Mutating a nanobody against a bacterial SRPBCC domain-containing protein

The target was a bacterial SRPBCC domain-containing protein, with this sequence: MLEIAHRIGIKAPVAQVYQALATPEGVAGWWTEETDGDRHPGGILQLRFTANGEDRGAMQMKLRELQPSSLVLWEVLARPPEWTGTHIRFALHQEGEYSIVLFTHDGWGERAEFIRHCNTKWAMFLMSLKSLLETGSGQPSPRDIKIDEWN

The starting nanobody, numbered sequentially like the target, was: QVQLVESGGGLVQAGGSLRLSCAASGNISFLFTMGWYRQTPGSQRELVATIKRILGGPAGNTNYVDSVKGRFTISGDNAKNTVYLQMSSLKPEDTAVYYCNLANVRVRGGEEYNYWGQGTQVTVSS

Backbone model:
Amino acid sequence: MLEIAHRIGIKAPVAQVYQALATPEGVAGWWTEETDGDRHPGGILQLRFTANGEDRGAMQMKLRELQPSSLVLWEVLARPPEWTGTHIRFALHQEGEYSIVLFTHDGWGERAEFIRHCNTKWAMFLMSLKSLLETGSGQPSPRDIKIDEWN
Amino acid sequence: QVQLVESGGGLVQAGGSLRLSCAASGNISFLFTMGWYRQTPGSQRELVATIKRILGGPAGNTNYVDSVKGRFTISGDNAKNTVYLQMSSLKPEDTAVYYCNLANVRVRGGEEYNYWGQGTQVTVSS
């Protein structure tokens, strides 16, 4: 089974980590500023990544599970094609002063070079999430570090 | 709606200090920016300082206009949606009405909502 997996500790209450993952304004603080949509189970989150004025269309995530302070699960409904039908999971628990985020992005087909790119970008955006919650400022798109021609 | 209540203005001698407070209440988004602006008669409202906020969480990055750097400090209270402006080494040119601002981040379309307090007078005498 192909998956991207990360573990990161964030010095913030787990309820605030959950809010940053479970709400459009929260996601806008660490992943991409152009985030809109629902905050309830079964709803849709819409996201846009625009670099150098180029619009790559809206990504759409179904909010499969929203368990307060414990789990956020997205299913990718649209864009990019490589992500469609994959699942993105944030599992949360407390270890001392850290809220631990266990991240997975699974359901990938063949191991393609693109999964390696996404692996790096997910690590960077998880650091953006940590920065948002610990300092009040993240680095969402379009202010994220670009790592190659895929963005 | 968001309500902003300012306090702490007044009359102070040059070289003195004042601390302004602004408490926000109402329907505030998870991420927002609070700040202080000032205005003298006949002039446009000038940015003084801003601070990024998480609802009920740590205060984030700050920003200052050059004329107050090293003299003014903006800070936030994690437990309350309150921002402070500590003003030190005050000069007569700091005399103005100081306004609290709250800008909610709006993700759809990039629109931002802005809310303003009623203002508090700061007068610095020689």
């Amino acid at each position: 089974m192909l998956e991207i997996a990360h573990r990161i500790g964030i010095k913030a209450p787990v309820a605030q980590v959950y809010q940053a993952l479970a709400t459009p304004e929260g996601v806008a603080g660490w992943w991409t500023e152009e985030t809109d949509g629902d905050r309830h189970p079964g709803g849709i989150l819409q996201l846009r990544f625009t670099a150098n004025g180029e619009d790559r269309g809206a990504m759409q995530m179904k909010l499969r599970e929203l368990q307060p302070s414990s789990l956020v699960l997205w299913e990718v409904l649209a864009r990019p094609p490589e992500w469609t039908g994959t699942h993105i999971r944030f599992a949360l628990h407390q270890e001392g002063e850290y809220s631990i985020v266990l991240f997975t992005h699974d359901g990938w087909g063949e191991r393609a070079e693109f999964i390696r790119h996404c692996n790096t970008k997910w690590a960077m955006f998880l650091m953006s999430l940590k920065s948002l919650l610990e300092t009040g400022s993240g680095q969402p798109s379009p202010r994220d570090i670009k790592i190659d021609e895929w963005n | 709606q968001v309500q902003l209540v300012e306090s702490g203005g007044g009359l102070v001698q040059a070289g003195g200090s004042l601390r302004l407070s602004c408490a926000a209440s109402g329907n505030i988004s998870f991420l927002f920016t609070m700040g202080w602006y000032r205005q003298t008669p006949g002039s446009q409202r000038e940015l003084v300082a801003t601070i990024k906020r998480i609802l009920g969480g740590p205060a984030g990055n700050t920003n200052y206009v050059d004329s107050v750097k090293g003299r003014f400090t903006i800070s936030g209270d994690n437990a309350k949606n309150t921002v402070y402006l500590q003003m030190s080494s005050l000069k007569p040119e700091d005399t103005a009405v100081y306004y609290c601002n709250l800008a909610n981040v709006r993700v759809r379309g990039g629109e931002e909502y802005n809310y303003w307090g009623q203002g508090t007078q700061v007068t610095v005498s020689s």

All structures and all changes in binding described here were computed, not measured.

The first step was G56F, in the binder's CDR2, where the backbone of Gly56 hydrogen-bonded to the target's Gln16. This mutation was modeled, and it appeared to impair binding. The variant could not be placed on the target with confidence. Glycine allows backbone angles that other residues resist, so phenylalanine may have distorted the loop or crowded it.

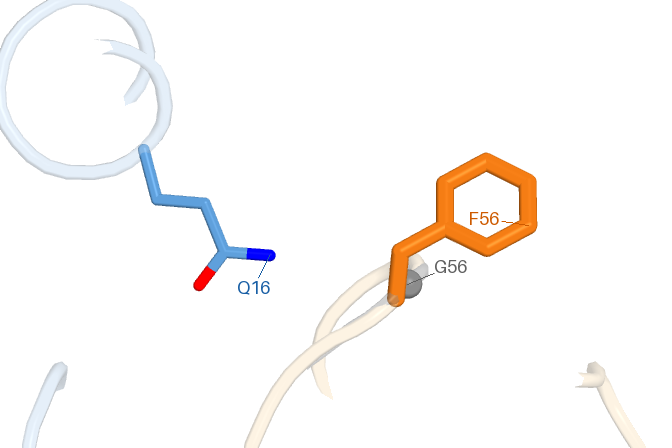
G56F is laid onto the earlier design's pose beside the target's Gln16, with the old side chain gray, the new one orange and target residues blue. Each close-up shows one of several predicted models, with close polar atoms joined by dashes; the text follows the consensus of the predictions, so the two can differ.

Next door, L55F replaced a leucine whose backbone also hydrogen-bonded to the target's Gln16. Predicted engagement of the target waned, and no reliable pose emerged. A backbone bond needs no particular side chain, so the rigid ring may have acted indirectly, by changing how the loop sat.

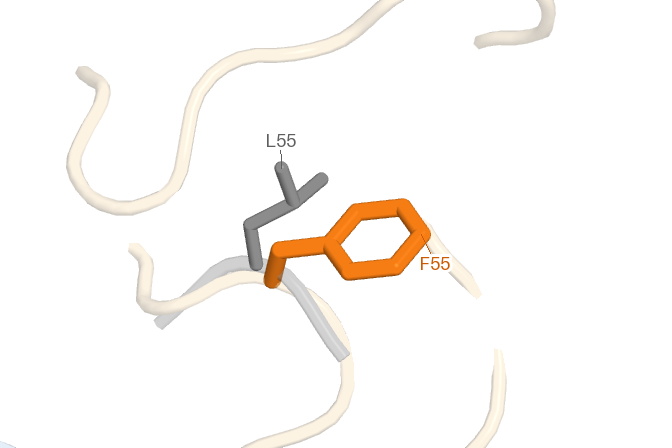
L55F is shown with no target residue near enough to draw.

F30L, in CDR1, removed a ring that lay against the target's Gln19, Ala20, Glu25 and Gly26. The prediction suggested a less potent binder than the working design, still the starting sequence. Its position was uncertain, but leucine plausibly covered this helical surface less well than a broad, flat ring.

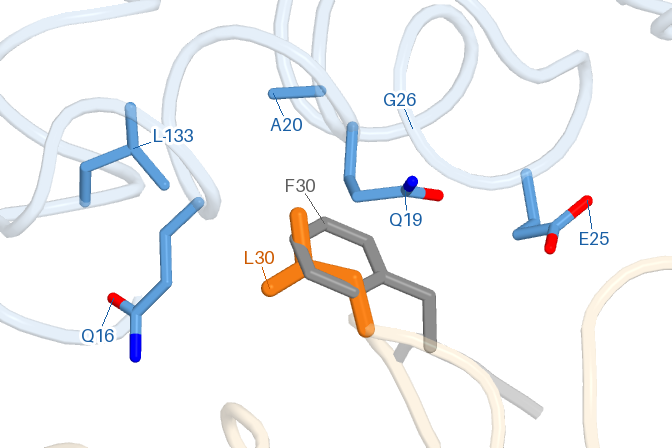
F30L is shown with the target's Gln16, Gln19, Ala20, Glu25, Gly26 and Leu133.

The following step paired R53L in CDR2 with N104Q in CDR3. Neither original residue kept steady contact with the target. The variant was predicted to lose affinity and had no dependable pose. The contacts did not explain the loss, and neither mutation could be singled out.

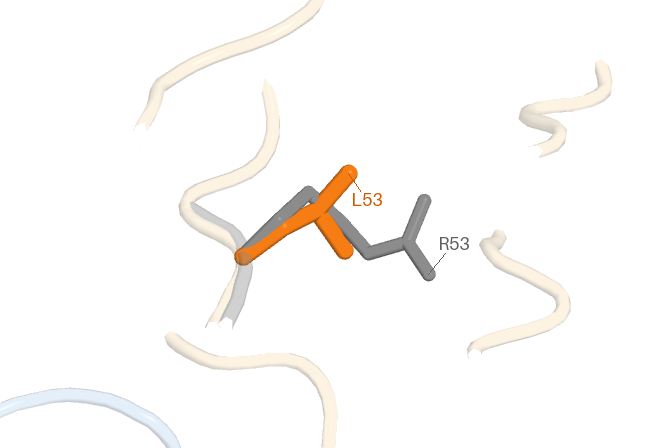
R53L is laid onto the earlier design's pose, with no target residue in drawing range.

L55P and R108N came together. Leu55 supplied a backbone bond to the target's Gln16, while Arg108, in CDR3, rested against the target's Asp36. By the model's estimate, the variant probably bound less strongly, and its placement was unresolved. Proline could have strained CDR2, or asparagine could have lacked the reach and positive charge that suit an acidic neighbor.

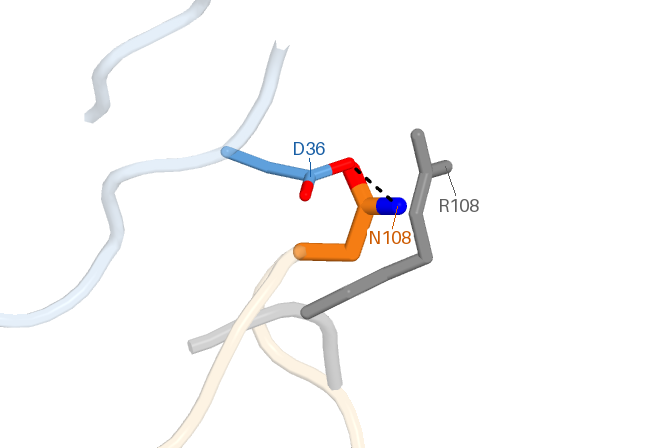
R108N is shown with the target's Asp36.

F30Y with I54L altered two packing residues: Phe30, on the target's Gln19, Ala20, Glu25 and Gly26, and CDR2's Ile54, on the target's Leu132, Leu133 and Gly136. The model expected binding to fall and gave no trustworthy pose. An added hydroxyl or a shifted branch can each spoil a close fit, and either might have done so here.

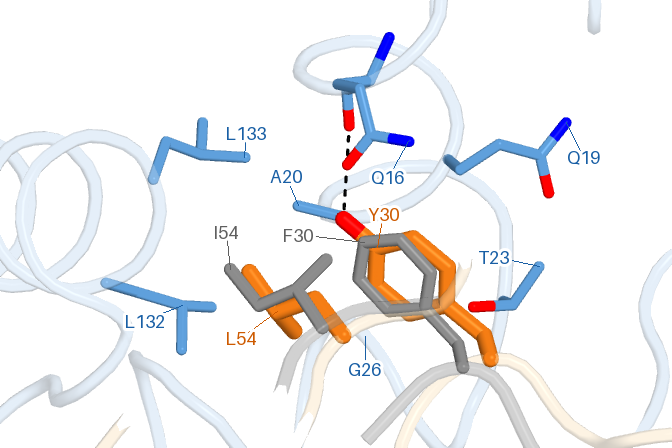
F30Y and I54L are shown with the target's Gln16, Gln19, Ala20, Thr23, Gly26, Leu132 and Leu133.

K52W and I54Y put two aromatics into CDR2. Lys52 had only grazed the target's Gly136 and Ser137, whereas Ile54 sat on the target's leucine pair and Gly136. As modeled, the combination appeared to weaken binding. No clear pose resulted, and the combined bulk may have been too much for this spot.

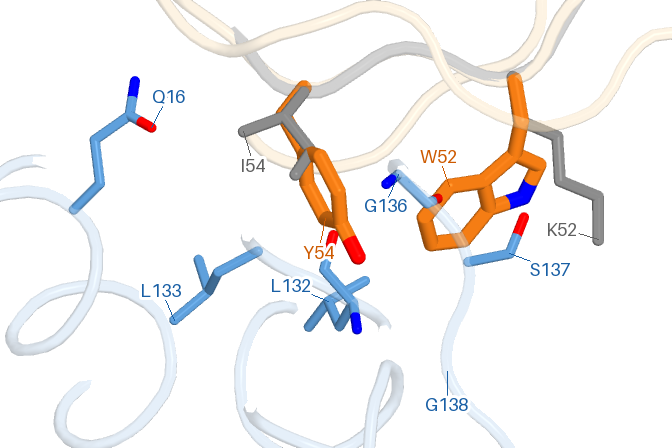
I54Y and K52W are laid onto the earlier design's pose with the target's Gln16, Leu132, Leu133, Gly136, Ser137 and Gly138.

A59L enlarged a CDR2 residue that just brushed the target's Thr135. Computed engagement persisted about unchanged, so the working design was kept. The pose was uncertain, but a position at the rim of the interface could plausibly accept extra bulk without profiting from it.

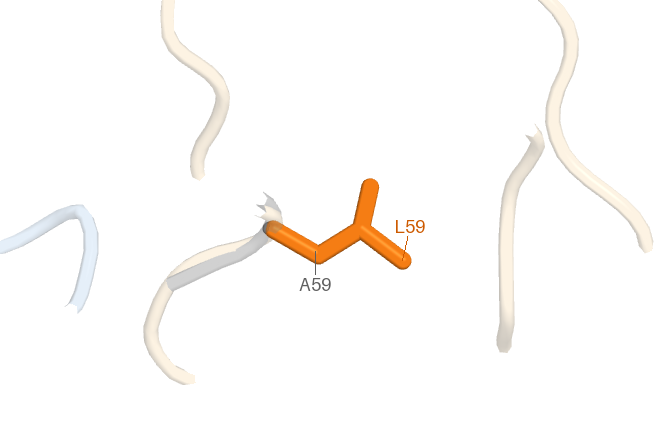
A59L is shown with no target residue close enough to appear.

G56P returned to the glycine whose backbone bonded to the target's Gln16. The calculation indicated a less potent binder, without a settled pose. Proline restricts the backbone and has no amide hydrogen to donate. Since phenylalanine also fared worse, the simplest inference was that this turn needed the small size or flexibility of glycine.

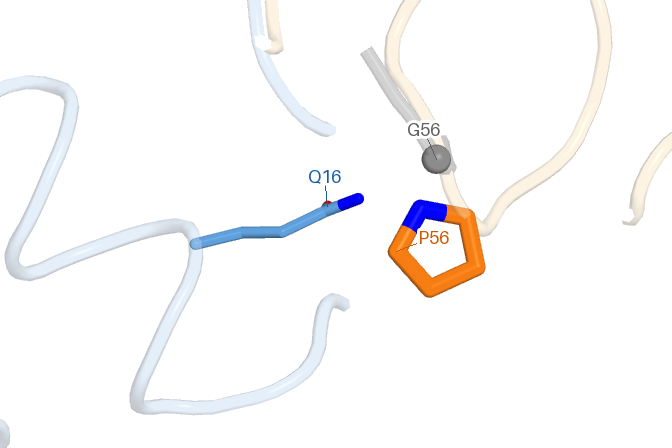
G56P is shown with the target's Gln16.

V107A trimmed a CDR3 valine that lay against the target's Pro24 and Glu25. The variant was expected to keep roughly the affinity of the working design and was not carried forward. Although its placement was doubtful, the result suggested that valine's extra methyl groups contributed little at this stage.

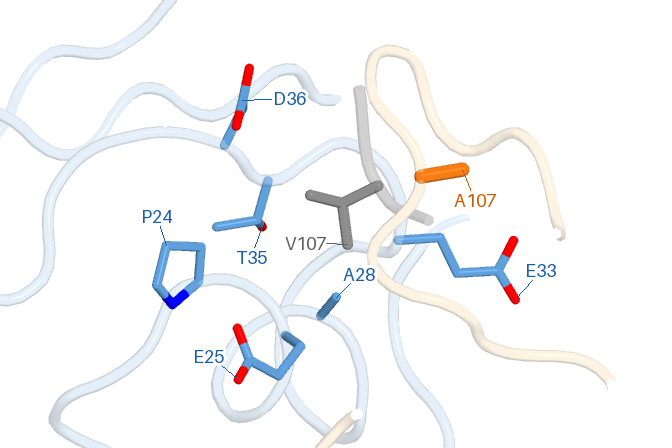
V107A is laid onto the earlier design's pose with the target's Pro24, Glu25, Ala28, Glu33, Thr35 and Asp36.

I54M changed only the isoleucine resting on the target's Leu132, Leu133 and Gly136. According to the prediction, this variant probably bound far more strongly, and it became the working design. Met54 kept both leucine contacts but no longer packed against Gly136. In the binder's CDR1, Ser29 now met the target's Glu25, and the backbone of Phe30 hydrogen-bonded to that same residue. Methionine is hydrophobic but unbranched and flexible, so it may have molded to the leucines and let CDR1 settle closer. The leucine and tyrosine tried earlier lacked that flexibility, though each had come with a second mutation.

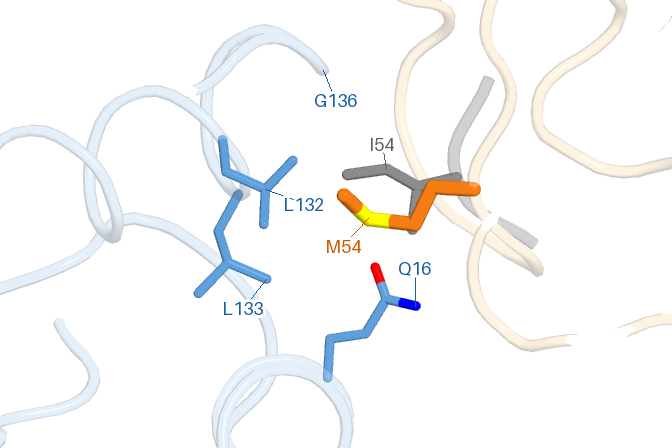
I54M is shown with the target's Gln16, Leu132, Leu133 and Gly136.

I28L in CDR1 and G110S in CDR3 were then made together, at positions with no steady target contact. The model expected binding to rise, and both joined the working design. Neither new residue made a lasting contact either. An effect on loop shape was possible, but the contacts offered no explanation and the credit could not be divided.

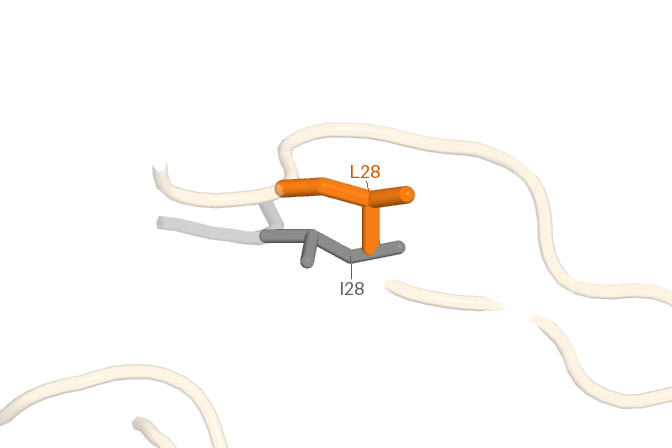
I28L is shown with no target residue within drawing distance.

P58N was combined with V107N. In the working design, CDR2's Pro58 now lay against the target's Thr135, and Val107 only skimmed the target's Asp36 and Arg39. In the model, the pair appeared to impair binding severely, leaving no credible pose. Losing proline's rigidity and packing was a plausible cause, given that position 107 had tolerated alanine. However, that was in an earlier design, and a polar asparagine there could have carried its own cost.

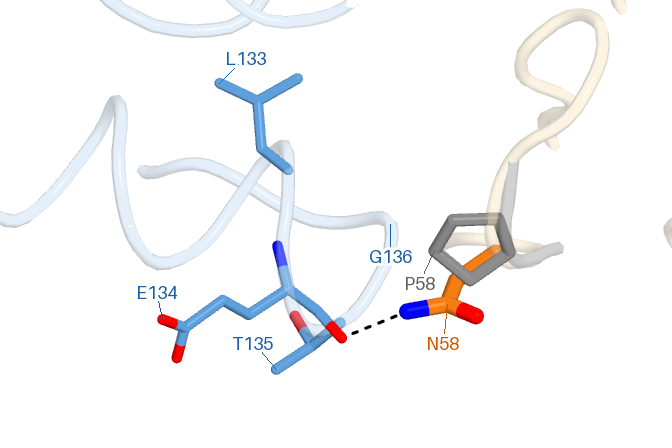
P58N is shown with the target's Leu133, Glu134, Thr135 and Gly136.

K52R in CDR2 came with A103G in CDR3, and neither old residue was in steady contact with the target by then. Predicted engagement intensified, and both mutations were carried forward. Arg52 lightly touched the target's Gly136, Gly103 made no steady contact, and the binder's Gly56 regained its backbone bond to the target's Gln16. The binder's Arg108 gave up packing on the target's Gly37 and a salt bridge with Asp38, forming one with Glu34 instead, although this brought it near the like charge of the target's Arg48. The benefit may therefore have come from repositioned loops, with neither mutation separately accountable.

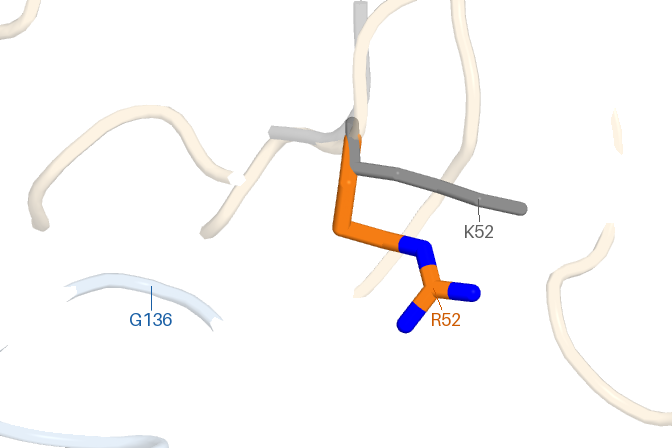
K52R is shown with the target's Gly136.

T33I in CDR1 and N114H in CDR3 also replaced residues that had no lasting hold on the target. The computed result suggested a less potent binder, and the working design stood. The new side chains likewise made no steady contact. The binder's Pro58 gained packing on the target's Gly136, but its Ser29 lost the target's Glu25, so a small shift away from CDR1's contacts may have been responsible.

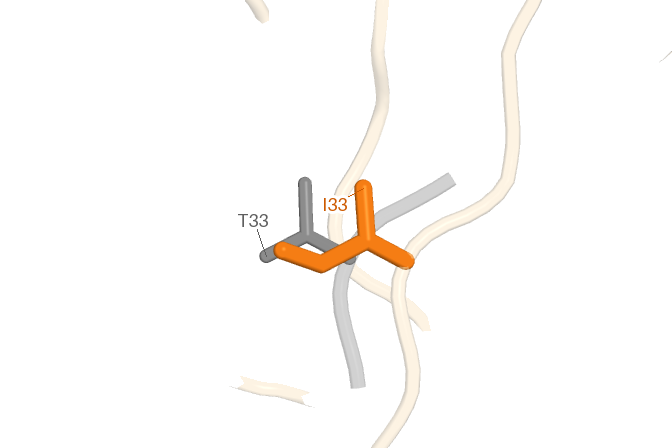
T33I is shown with no target residue nearby to draw.

The best design overall carried I28L, K52R, I54M, A103G and G110S. It was predicted to bind far better than the start, with moderate confidence in its modeled interface. Its sequence was: QVQLVESGGGLVQAGGSLRLSCAASGNLSFLFTMGWYRQTPGSQRELVATIRRMLGGPAGNTNYVDSVKGRFTISGDNAKNTVYLQMSSLKPEDTAVYYCNLGNVRVRGSEEYNYWGQGTQVTVSS

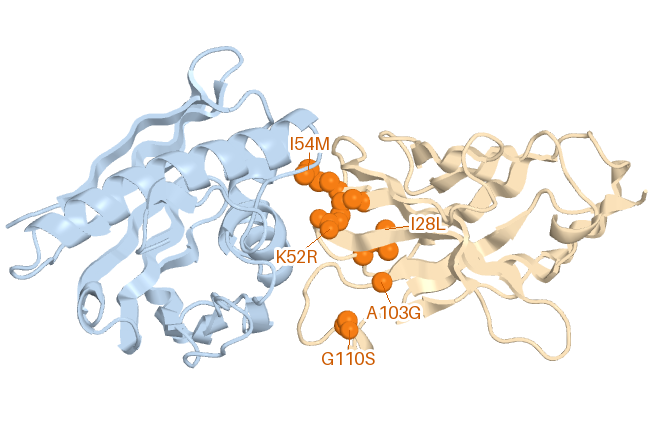
The final complex is shown with the target pale blue, the binder pale orange and the side chains that differ from the start as orange spheres.

For this target, the predictions favored a flexible hydrophobic side chain at binder position 54, where methionine covered the target's Leu132 and Leu133 and gave the only gain traceable to a single mutation. They favored phenylalanine at position 30, spread over the target's Gln16, Gln19, Ala20, Glu25 and Gly26, with the binder's Ser29 and Leu31 also meeting Glu25. In CDR2, they favored keeping Leu55 and Gly56, whose backbones bonded to the target's Gln16, and probably Pro58, on the target's Thr135. The framework's Asn61 added hydrogen bonds to the target's Ser137, though it was never varied.

In CDR3, the final model suggested a role for long, positive side chains: Arg106 formed a salt bridge with the target's Asp36, and Arg108 with the target's Glu34 and Asp55. Between them, the binder's Val107 packed on the target's Glu33 and Glu34 and made a backbone-to-backbone bond with Glu33. None of these final CDR3 contacts was tested in isolation.

The predictions argued against phenylalanine at binder positions 55 or 56, proline at 56 and leucine at 30. On the weaker evidence of paired mutations, they also discouraged aromatics at 52 and 54 together, and asparagine at 58 and 107 together. Mutations away from the contact surface moved predicted binding in both directions, so those positions could not be assumed neutral.